Scientist: The target is the Toxin co-regulated pilus biosynthesis protein Q C-terminal domain-containing protein from Burkholderiales.

Target sequence: MKVKTSILVLCFLLPLTSSAEDRFSRIVEEGGEPTVTKGGYLVNQKRVAVQKELSKRPPSGDELGVKLPAGATLMLEETSRQIAQYHPVWRIYQYKVTLSRTALIEFFQAQGLMYDVHKANLSFGNSQGDFIDGLSGDDRHHIRIWRKPL

Starting minibinder: MSHQEFLKKVEKVLKENFEVVGVFIFPDGTAIAHFNYRGRVFVLRVSKNGKLKVEPEEGAEVVLELIEELLAQ

Co-folded model of the target and the binder:
């Protein structure tokens, strides 16, 4: 009886605490894996593995799904951190770019991406779900290419 | 409600309740929106017939239910 009462109370409380935010919180807990490093700090082992792989072989054009602008340089640490952070949902490849804002817009529009004119930051998309965002400024001048994992 | 009015309502709901990263309305009547919900970016696809689909699949059911509830208001 007491055990059955305790079980019923627990079952009854579970639906009361279940919400869109609670259900979603379980999903977001699956960003990067905790690790232990020298000095006791946790290091995301997935981040390290991704960085090692990318340093050996940068992403191909097929993996990116778009052509890169001339002078684009892979930001290895930022890319590795973001891939680990958004695993298994997104792979984000971040590139330092040298083209002006206007030239970047023209470059991606020529590839069939639509530019969202209502955003201060760069934002491009197409009907296939390809997505590119970025910053265009003196100190922070980059794009991020968002890909679904294979 | 017309499809264009529906797309405007969808865009309004997203901008009022989520951090919208990009909205793209295409000539064929389809639309795609990229938005943040609690630190994770999702994609909403709107078909020509007004059907909604959220990607990626992890968490999509929760996000879609929320969007549909907001649209029903």
């Amino acid at each position: 009886m007491k055990v059955k009462t305790s079980i019923l109370v627990l079952c009854f409380l579970l639906p009361l605490t279940s919400s869109a935010e609670d259900r979603f919180s379980r999903i977001v807990e699956e960003g990067g894996e905790p690790t232990v490093t020298k000095g006791g700090y946790l290091v995301n082992q997935k981040r390290v593995a991704v960085q090692k792989e990318l340093s050996k072989r940068p992403p191909s054009g097929d993996e990116l799904g778009v052509k890169l602008p001339a002078g684009a340089t892979l930001m290895l640490e930022e890319t590795s951190r973001q891939i680990a952070q958004y695993h298994p949902v997104w792979r984000i490849y971040q590139y330092k770019v040298t083209l002006s804002r206007t030239a970047l817009i023209e470059f991606f529009q020529a590839q069939g991406l639509m530019y969202d004119v209502h955003k201060a930051n760069l934002s491009f998309g197409n009907s296939q779900g390809d997505f590119i965002d970025g910053l265009s400024g003196d100190d922070r001048h980059h794009i991020r290419i968002w890909r679904k994992p294979l | 409600m017309s499809h264009q009015e529906f797309l405007k309502k969808v865009e309004k709901v997203l901008k009022e309740n989520f951090e919208v990263v990009g909205v793209f309305i295409f000539p064929d009547g389809t639309a795609i929106a990229h938005f943040n919900y609690r630190g994770r970016v999702f994609v909403l696809r709107v078909s020509k017939n007004g059907k909604l689909k959220v990607e990626p699949e992890e968490g999509a059911e929760v996000v879609l239910e929320l969007i549909e509830e907001l649209l029903a208001q």

Colleague: The structures are computed rather than measured, so every effect on binding is a prediction too.

Scientist: What does the first trial, Arg38Leu/Arg45Ile in the binder, do?

Colleague: It ranks worse than the starting design. Loop residue Arg38 hydrogen-bonds to the target's Ser25 and Glu21 backbone, while Arg45, on strand 3, bonds to the backbone of target Ser127 and Gln128. Hydrocarbon side chains cannot make those bonds. The variant has no reliable placement, and this trial cannot separate the two substitutions.

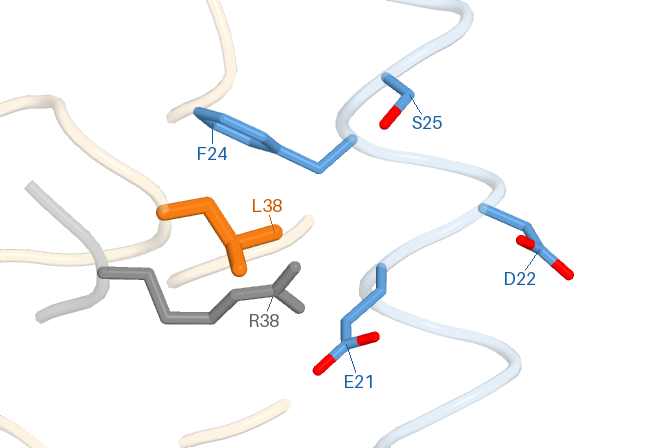
Arg38Leu near target Glu21, Phe24 and Ser25, with the old side chain gray, the new one orange and target residues blue. Dashes in these pictures mark polar contacts in a single prediction; the text counts only contacts that most of the models share.

Scientist: And Ile25Phe?

Colleague: It ranks about level with the start. Either side chain at this strand 1 position only grazes target Met114, so the ring adds little.

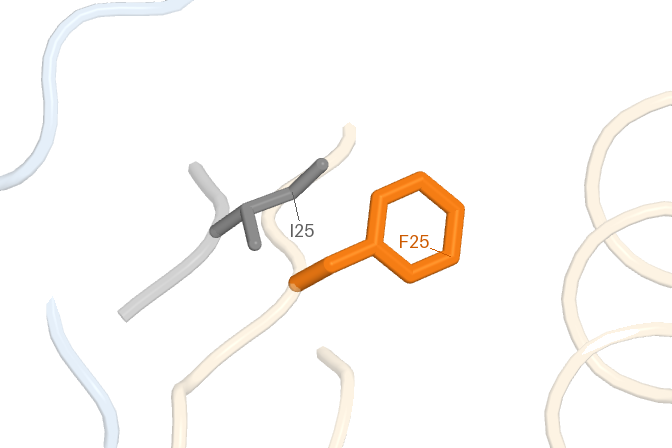
Ile25Phe, with no target residue close enough to draw.

Scientist: What about Gly22Arg/Arg40Lys?

Colleague: The calculation disfavors it. Gly22, on strand 1, brushes target Asp116 and Ser123, and Arg40, on strand 3, rests against the target's Phe24. Arginine might crowd the space glycine leaves, but the new pose is uncertain and either substitution could be responsible.

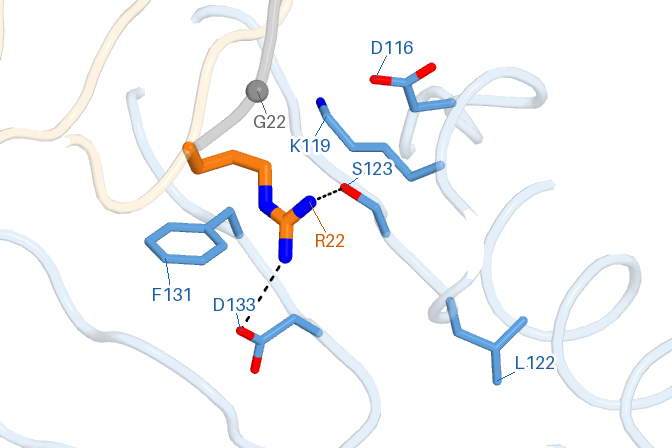
Gly22Arg beside target Asp116, Ser123 and Phe131.

Scientist: How does Arg45Met fare alone?

Colleague: It scores below the start and yields no dependable pose. Methionine removes a positive charge near target Lys148, but cannot donate hydrogen bonds to the Ser127 and Gln128 backbone. Losing those bonds plausibly outweighs any relief from repulsion, which also fits the variant containing Ile45.

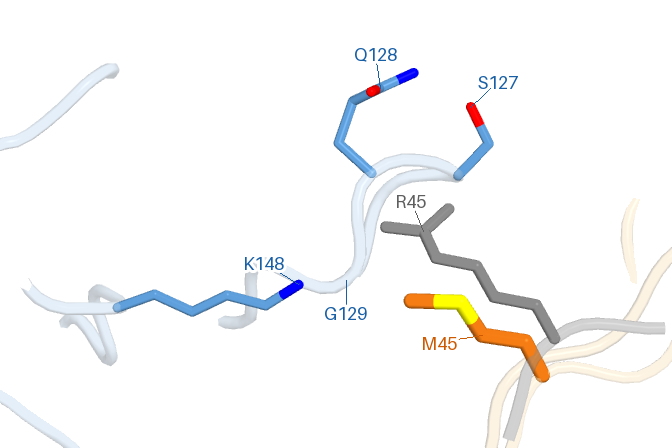
Arg45Met near target Ser127, Gln128 and Lys148.

Scientist: What happens with Glu19Asp/Val23Leu?

Colleague: The pair outperforms the start in silico and becomes the current lead. Both sit on strand 1. Neither acid at position 19 has a lasting target contact, and leucine keeps valine's backbone hydrogen bond to target Asp116. The contacts don't explain the gain, and neither substitution can claim it alone.

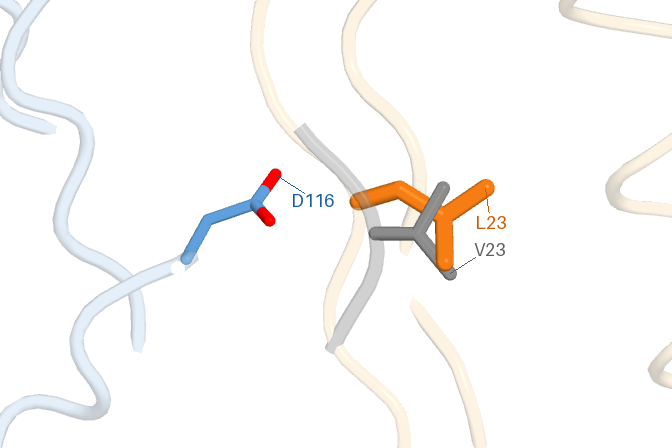
Val23Leu next to target Asp116.

Scientist: With those carried forward, what does Phe26Ala do?

Colleague: It ranks far worse than the current lead. The strand 1 ring lies against target Met114, Asn126 and Ser127. A methyl group probably cannot cover that surface, and the variant cannot be placed with confidence.

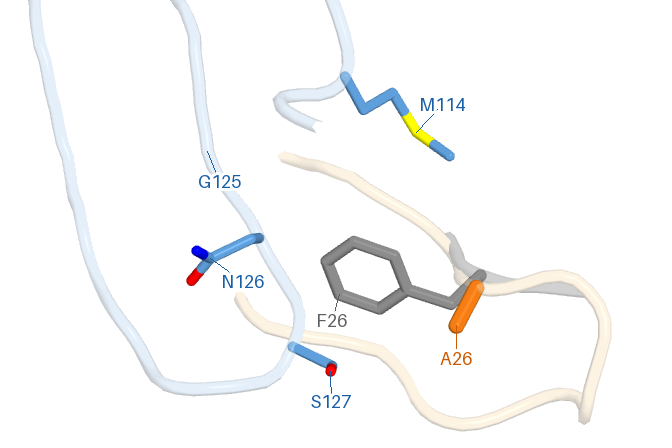
Phe26Ala laid onto the earlier design's pose, near target Met114, Asn126 and Ser127.

Scientist: And Glu58Ile?

Colleague: The ranking hardly moves, so Glu58 stays. Both versions of this loop residue touch target Val28, and binder Arg40 picks up contact with the target's Phe24. Glutamate's methylene groups may already supply enough nonpolar surface.

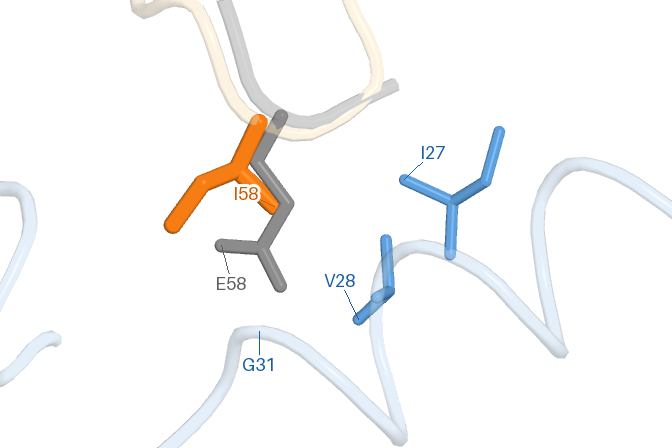
Glu58Ile beside target Ile27, Val28 and Gly31.

Scientist: What comes of His34Lys?

Colleague: It roughly ties with the current lead and is not kept. On strand 2, lysine retains histidine's contact with target Phe131 and also reaches Trp146. Other contacts form, but hydrogen bonds from binder Val20 to target Lys119 and binder Arg45 to target Gln128 disappear. Gains and losses may cancel.

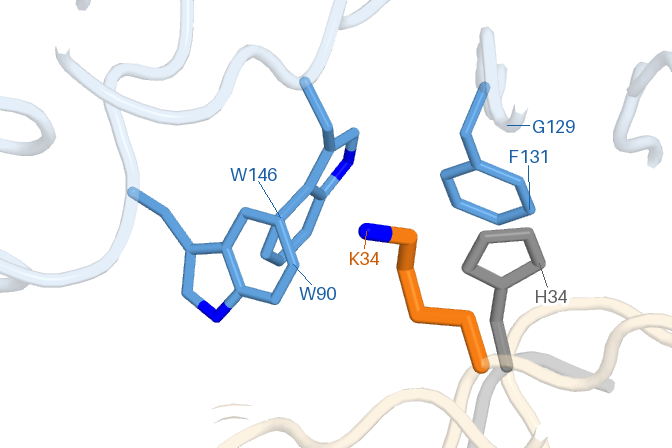
His34Lys near target Trp90, Phe131 and Trp146.

Scientist: How about Phe24Ser in the binder?

Colleague: The calculation strongly disfavors it. This strand 1 ring spreads across the target's sheet, touching Met114, Asp116, Ser123, Phe124, Gly125 and Phe131. Small, polar serine presumably leaves that patch unfilled, and no trustworthy pose emerges.

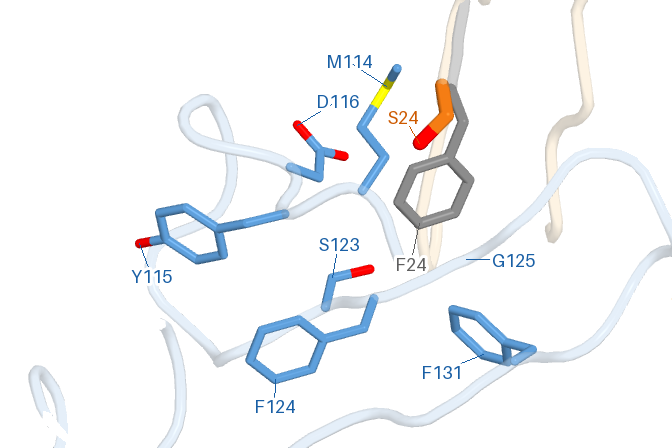
Binder Phe24Ser laid onto the earlier design's pose, near target Met114, Asp116, Phe124 and Phe131.

Scientist: And Leu23Ile/Glu58Gln?

Colleague: That pair underperforms the current lead in silico. Ile23 loses the backbone hydrogen bond to target Asp116, and Gln58 only skims target Ile27, Val28 and Gly31, where glutamate sits against Val28. Either loosening could matter, although binder Arg40 again gains contact with the target's Phe24.

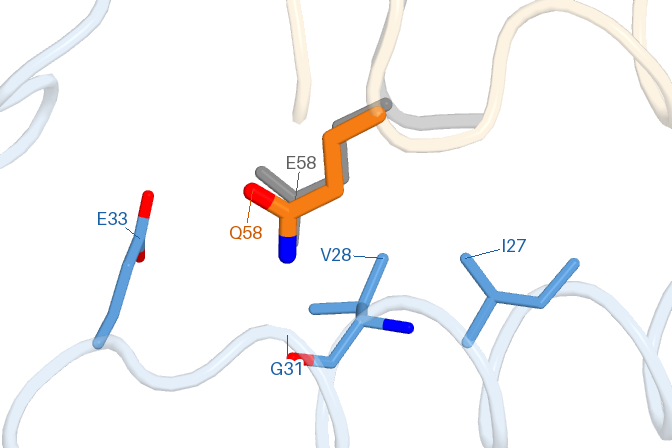
Glu58Gln near target Ile27, Val28 and Gly31.

Scientist: What does Val21Phe do?

Colleague: It scores far above the current lead and takes its place. This strand 1 residue keeps its backbone hydrogen bond to target Ser123 and its contact with Phe131, and now reaches Trp146 too. The larger ring likely fits against those aromatic side chains, burying more nonpolar surface without disturbing the backbone bond. Binder Arg40 also meets the target's Phe24, but it does so in variants that bring no gain.

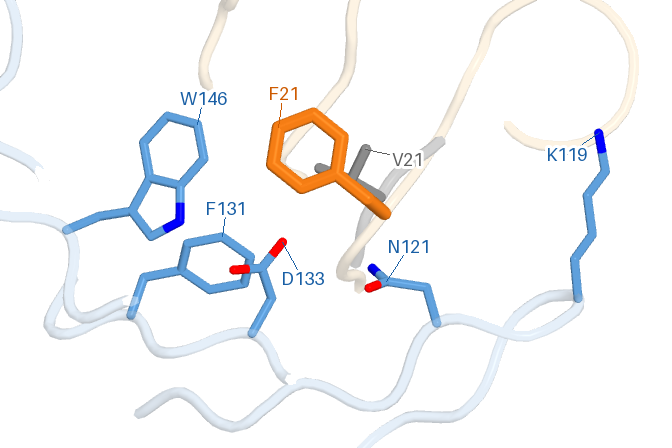
Val21Phe beside target Phe131 and Trp146.

Scientist: With Phe21 in place, what about Ile32Leu?

Colleague: The calculation has no clear preference, so Ile32 remains. Both isomers touch target Ser127 from strand 2. Binder Arg38 loses its hydrogen bond to target Ser25, at little apparent cost.

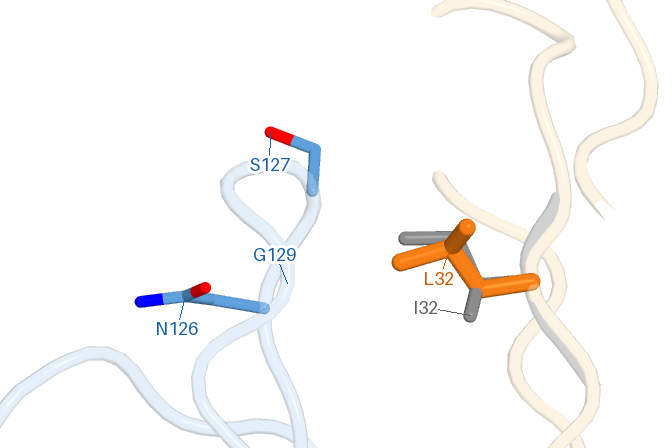
Ile32Leu near target Asn126, Ser127 and Gly129.

Scientist: And Arg38Ile?

Colleague: It ranks about the same and is not adopted. Isoleucine makes no steady target contact, giving up arginine's hydrogen bonds to target Glu21 and Ser25 and its contact with the target's Phe24. Those seem dispensable here. That points toward position 45 as the first trial's problem, though the background and the replacement differ.

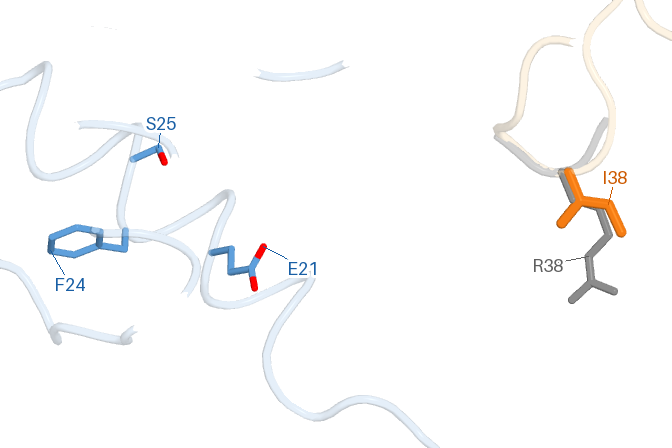
Arg38Ile near target Glu21, Phe24 and Ser25.

Scientist: How does Phe24Leu/His34Asn in the binder compare?

Colleague: It scores far below the current lead. Leu24 keeps part of the ring's footprint but loses target Met114 and Ser123, while Asn34 touches target Phe131 and Trp146. Binder Phe21 also leaves target Phe131, and binder Ile32 leaves Ser127, despite new contacts from binder Pro27 and Asp28. Given the serine result, I suspect the missing ring, but Asn34 may contribute.

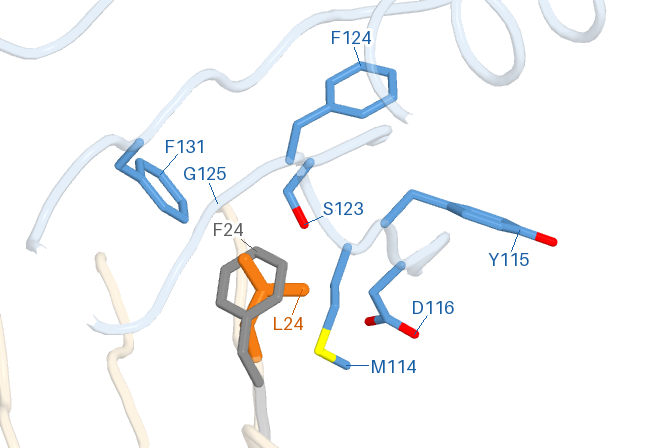
Binder Phe24Leu among target Met114, Tyr115, Ser123 and Phe131.

Scientist: What about Phe26Met/Glu55Ala?

Colleague: This pair also ranks far worse. Met26 still touches target Met114, Asn126 and Ser127 but loses Gly125. On strand 4, Ala55 cannot form glutamate's salt bridge with target Lys148, and binder Arg38 loses its bond to target Glu21. The flexible replacement for the ring, the lost charge pair or both could be responsible.

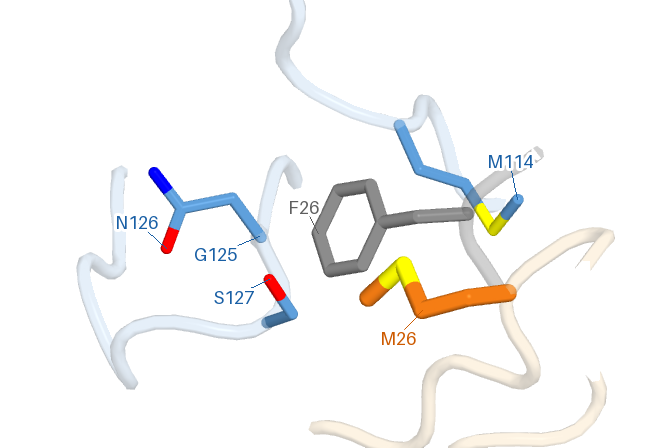
Phe26Met near target Met114, Gly125, Asn126 and Ser127.

Scientist: And Leu23Val, which restores the original residue?

Colleague: The calculation favors it, making it the current lead. The backbone hydrogen bond to target Asp116 persists. Binder Lys15, on helix 1, gains a salt bridge to Asp116, and binder Val20 meets target His118, although binder Glu11 comes near Asp116's like charge. Valine may let this region settle more closely. Leucine therefore isn't needed here, though its earlier trial lacked Phe21.

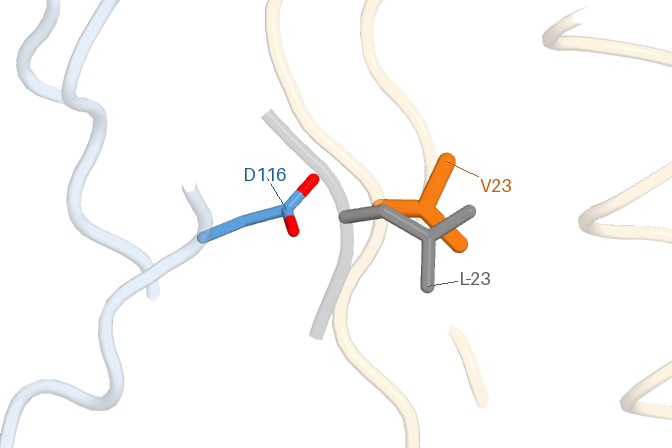
Leu23Val next to target Asp116.

Scientist: What does Phe26Asn do?

Colleague: It underperforms the current lead in silico by a wide margin. Asparagine retains target Ser127 but loses Met114 and Asn126. Binder Ile32 also loses Ser127, although binder Arg45 gains a hydrogen bond to that residue's backbone. As with alanine, a smaller side chain appears unable to replace the broad ring.

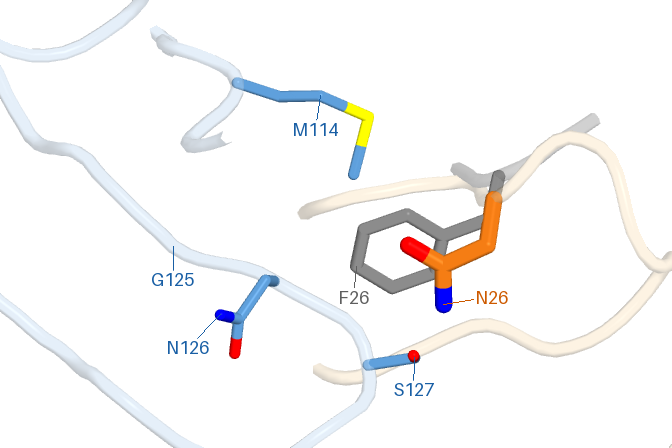
Phe26Asn near target Met114, Asn126 and Ser127.

Scientist: Which design comes out best overall?

Colleague: The one carrying Glu19Asp/Val21Phe, with valine restored at position 23. It ranks far better than the start, and its interface is confidently predicted.

Final sequence: MSHQEFLKKVEKVLKENFDVFGVFIFPDGTAIAHFNYRGRVFVLRVSKNGKLKVEPEEGAEVVLELIEELLAQ

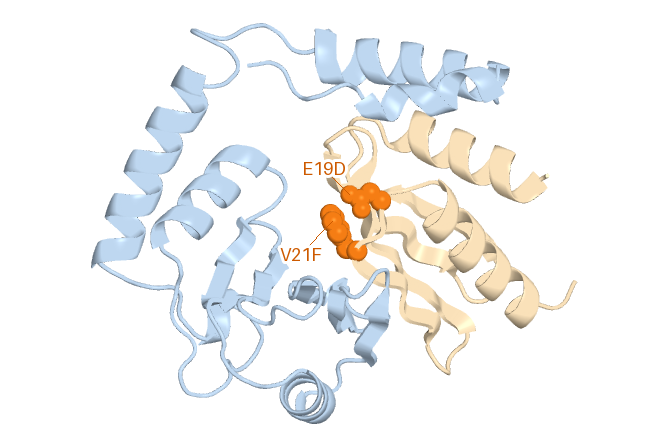
The final complex, with the target pale blue, the binder pale orange and side chains that differ from the start as orange spheres.

Scientist: So what does this target want from a binder?

Colleague: The predictions favor aromatic rings along the binder's strand 1: Phe21 against target Phe131 and Trp146, Phe24 across the sheet from Met114 to Phe131, and Phe26 against Met114, Asn126 and Ser127. Backbone hydrogen bonds from binder positions 21 and 23 to target Ser123 and Asp116 accompany them, with valine preferred over leucine at 23 once Phe21 is present.

Around that core, the modelled salt bridges from binder Lys15 to target Asp116 and binder Glu55 to target Lys148 look worth keeping, though neither is tested alone. Binder positions 25, 32, 34, 38 and 58 each tolerate the single substitution tried, without gain. The predictions argue against nonpolar replacements for binder Arg45, even though it has no steady contact in the final model, and most strongly against smaller side chains in place of the binder's Phe24 or Phe26.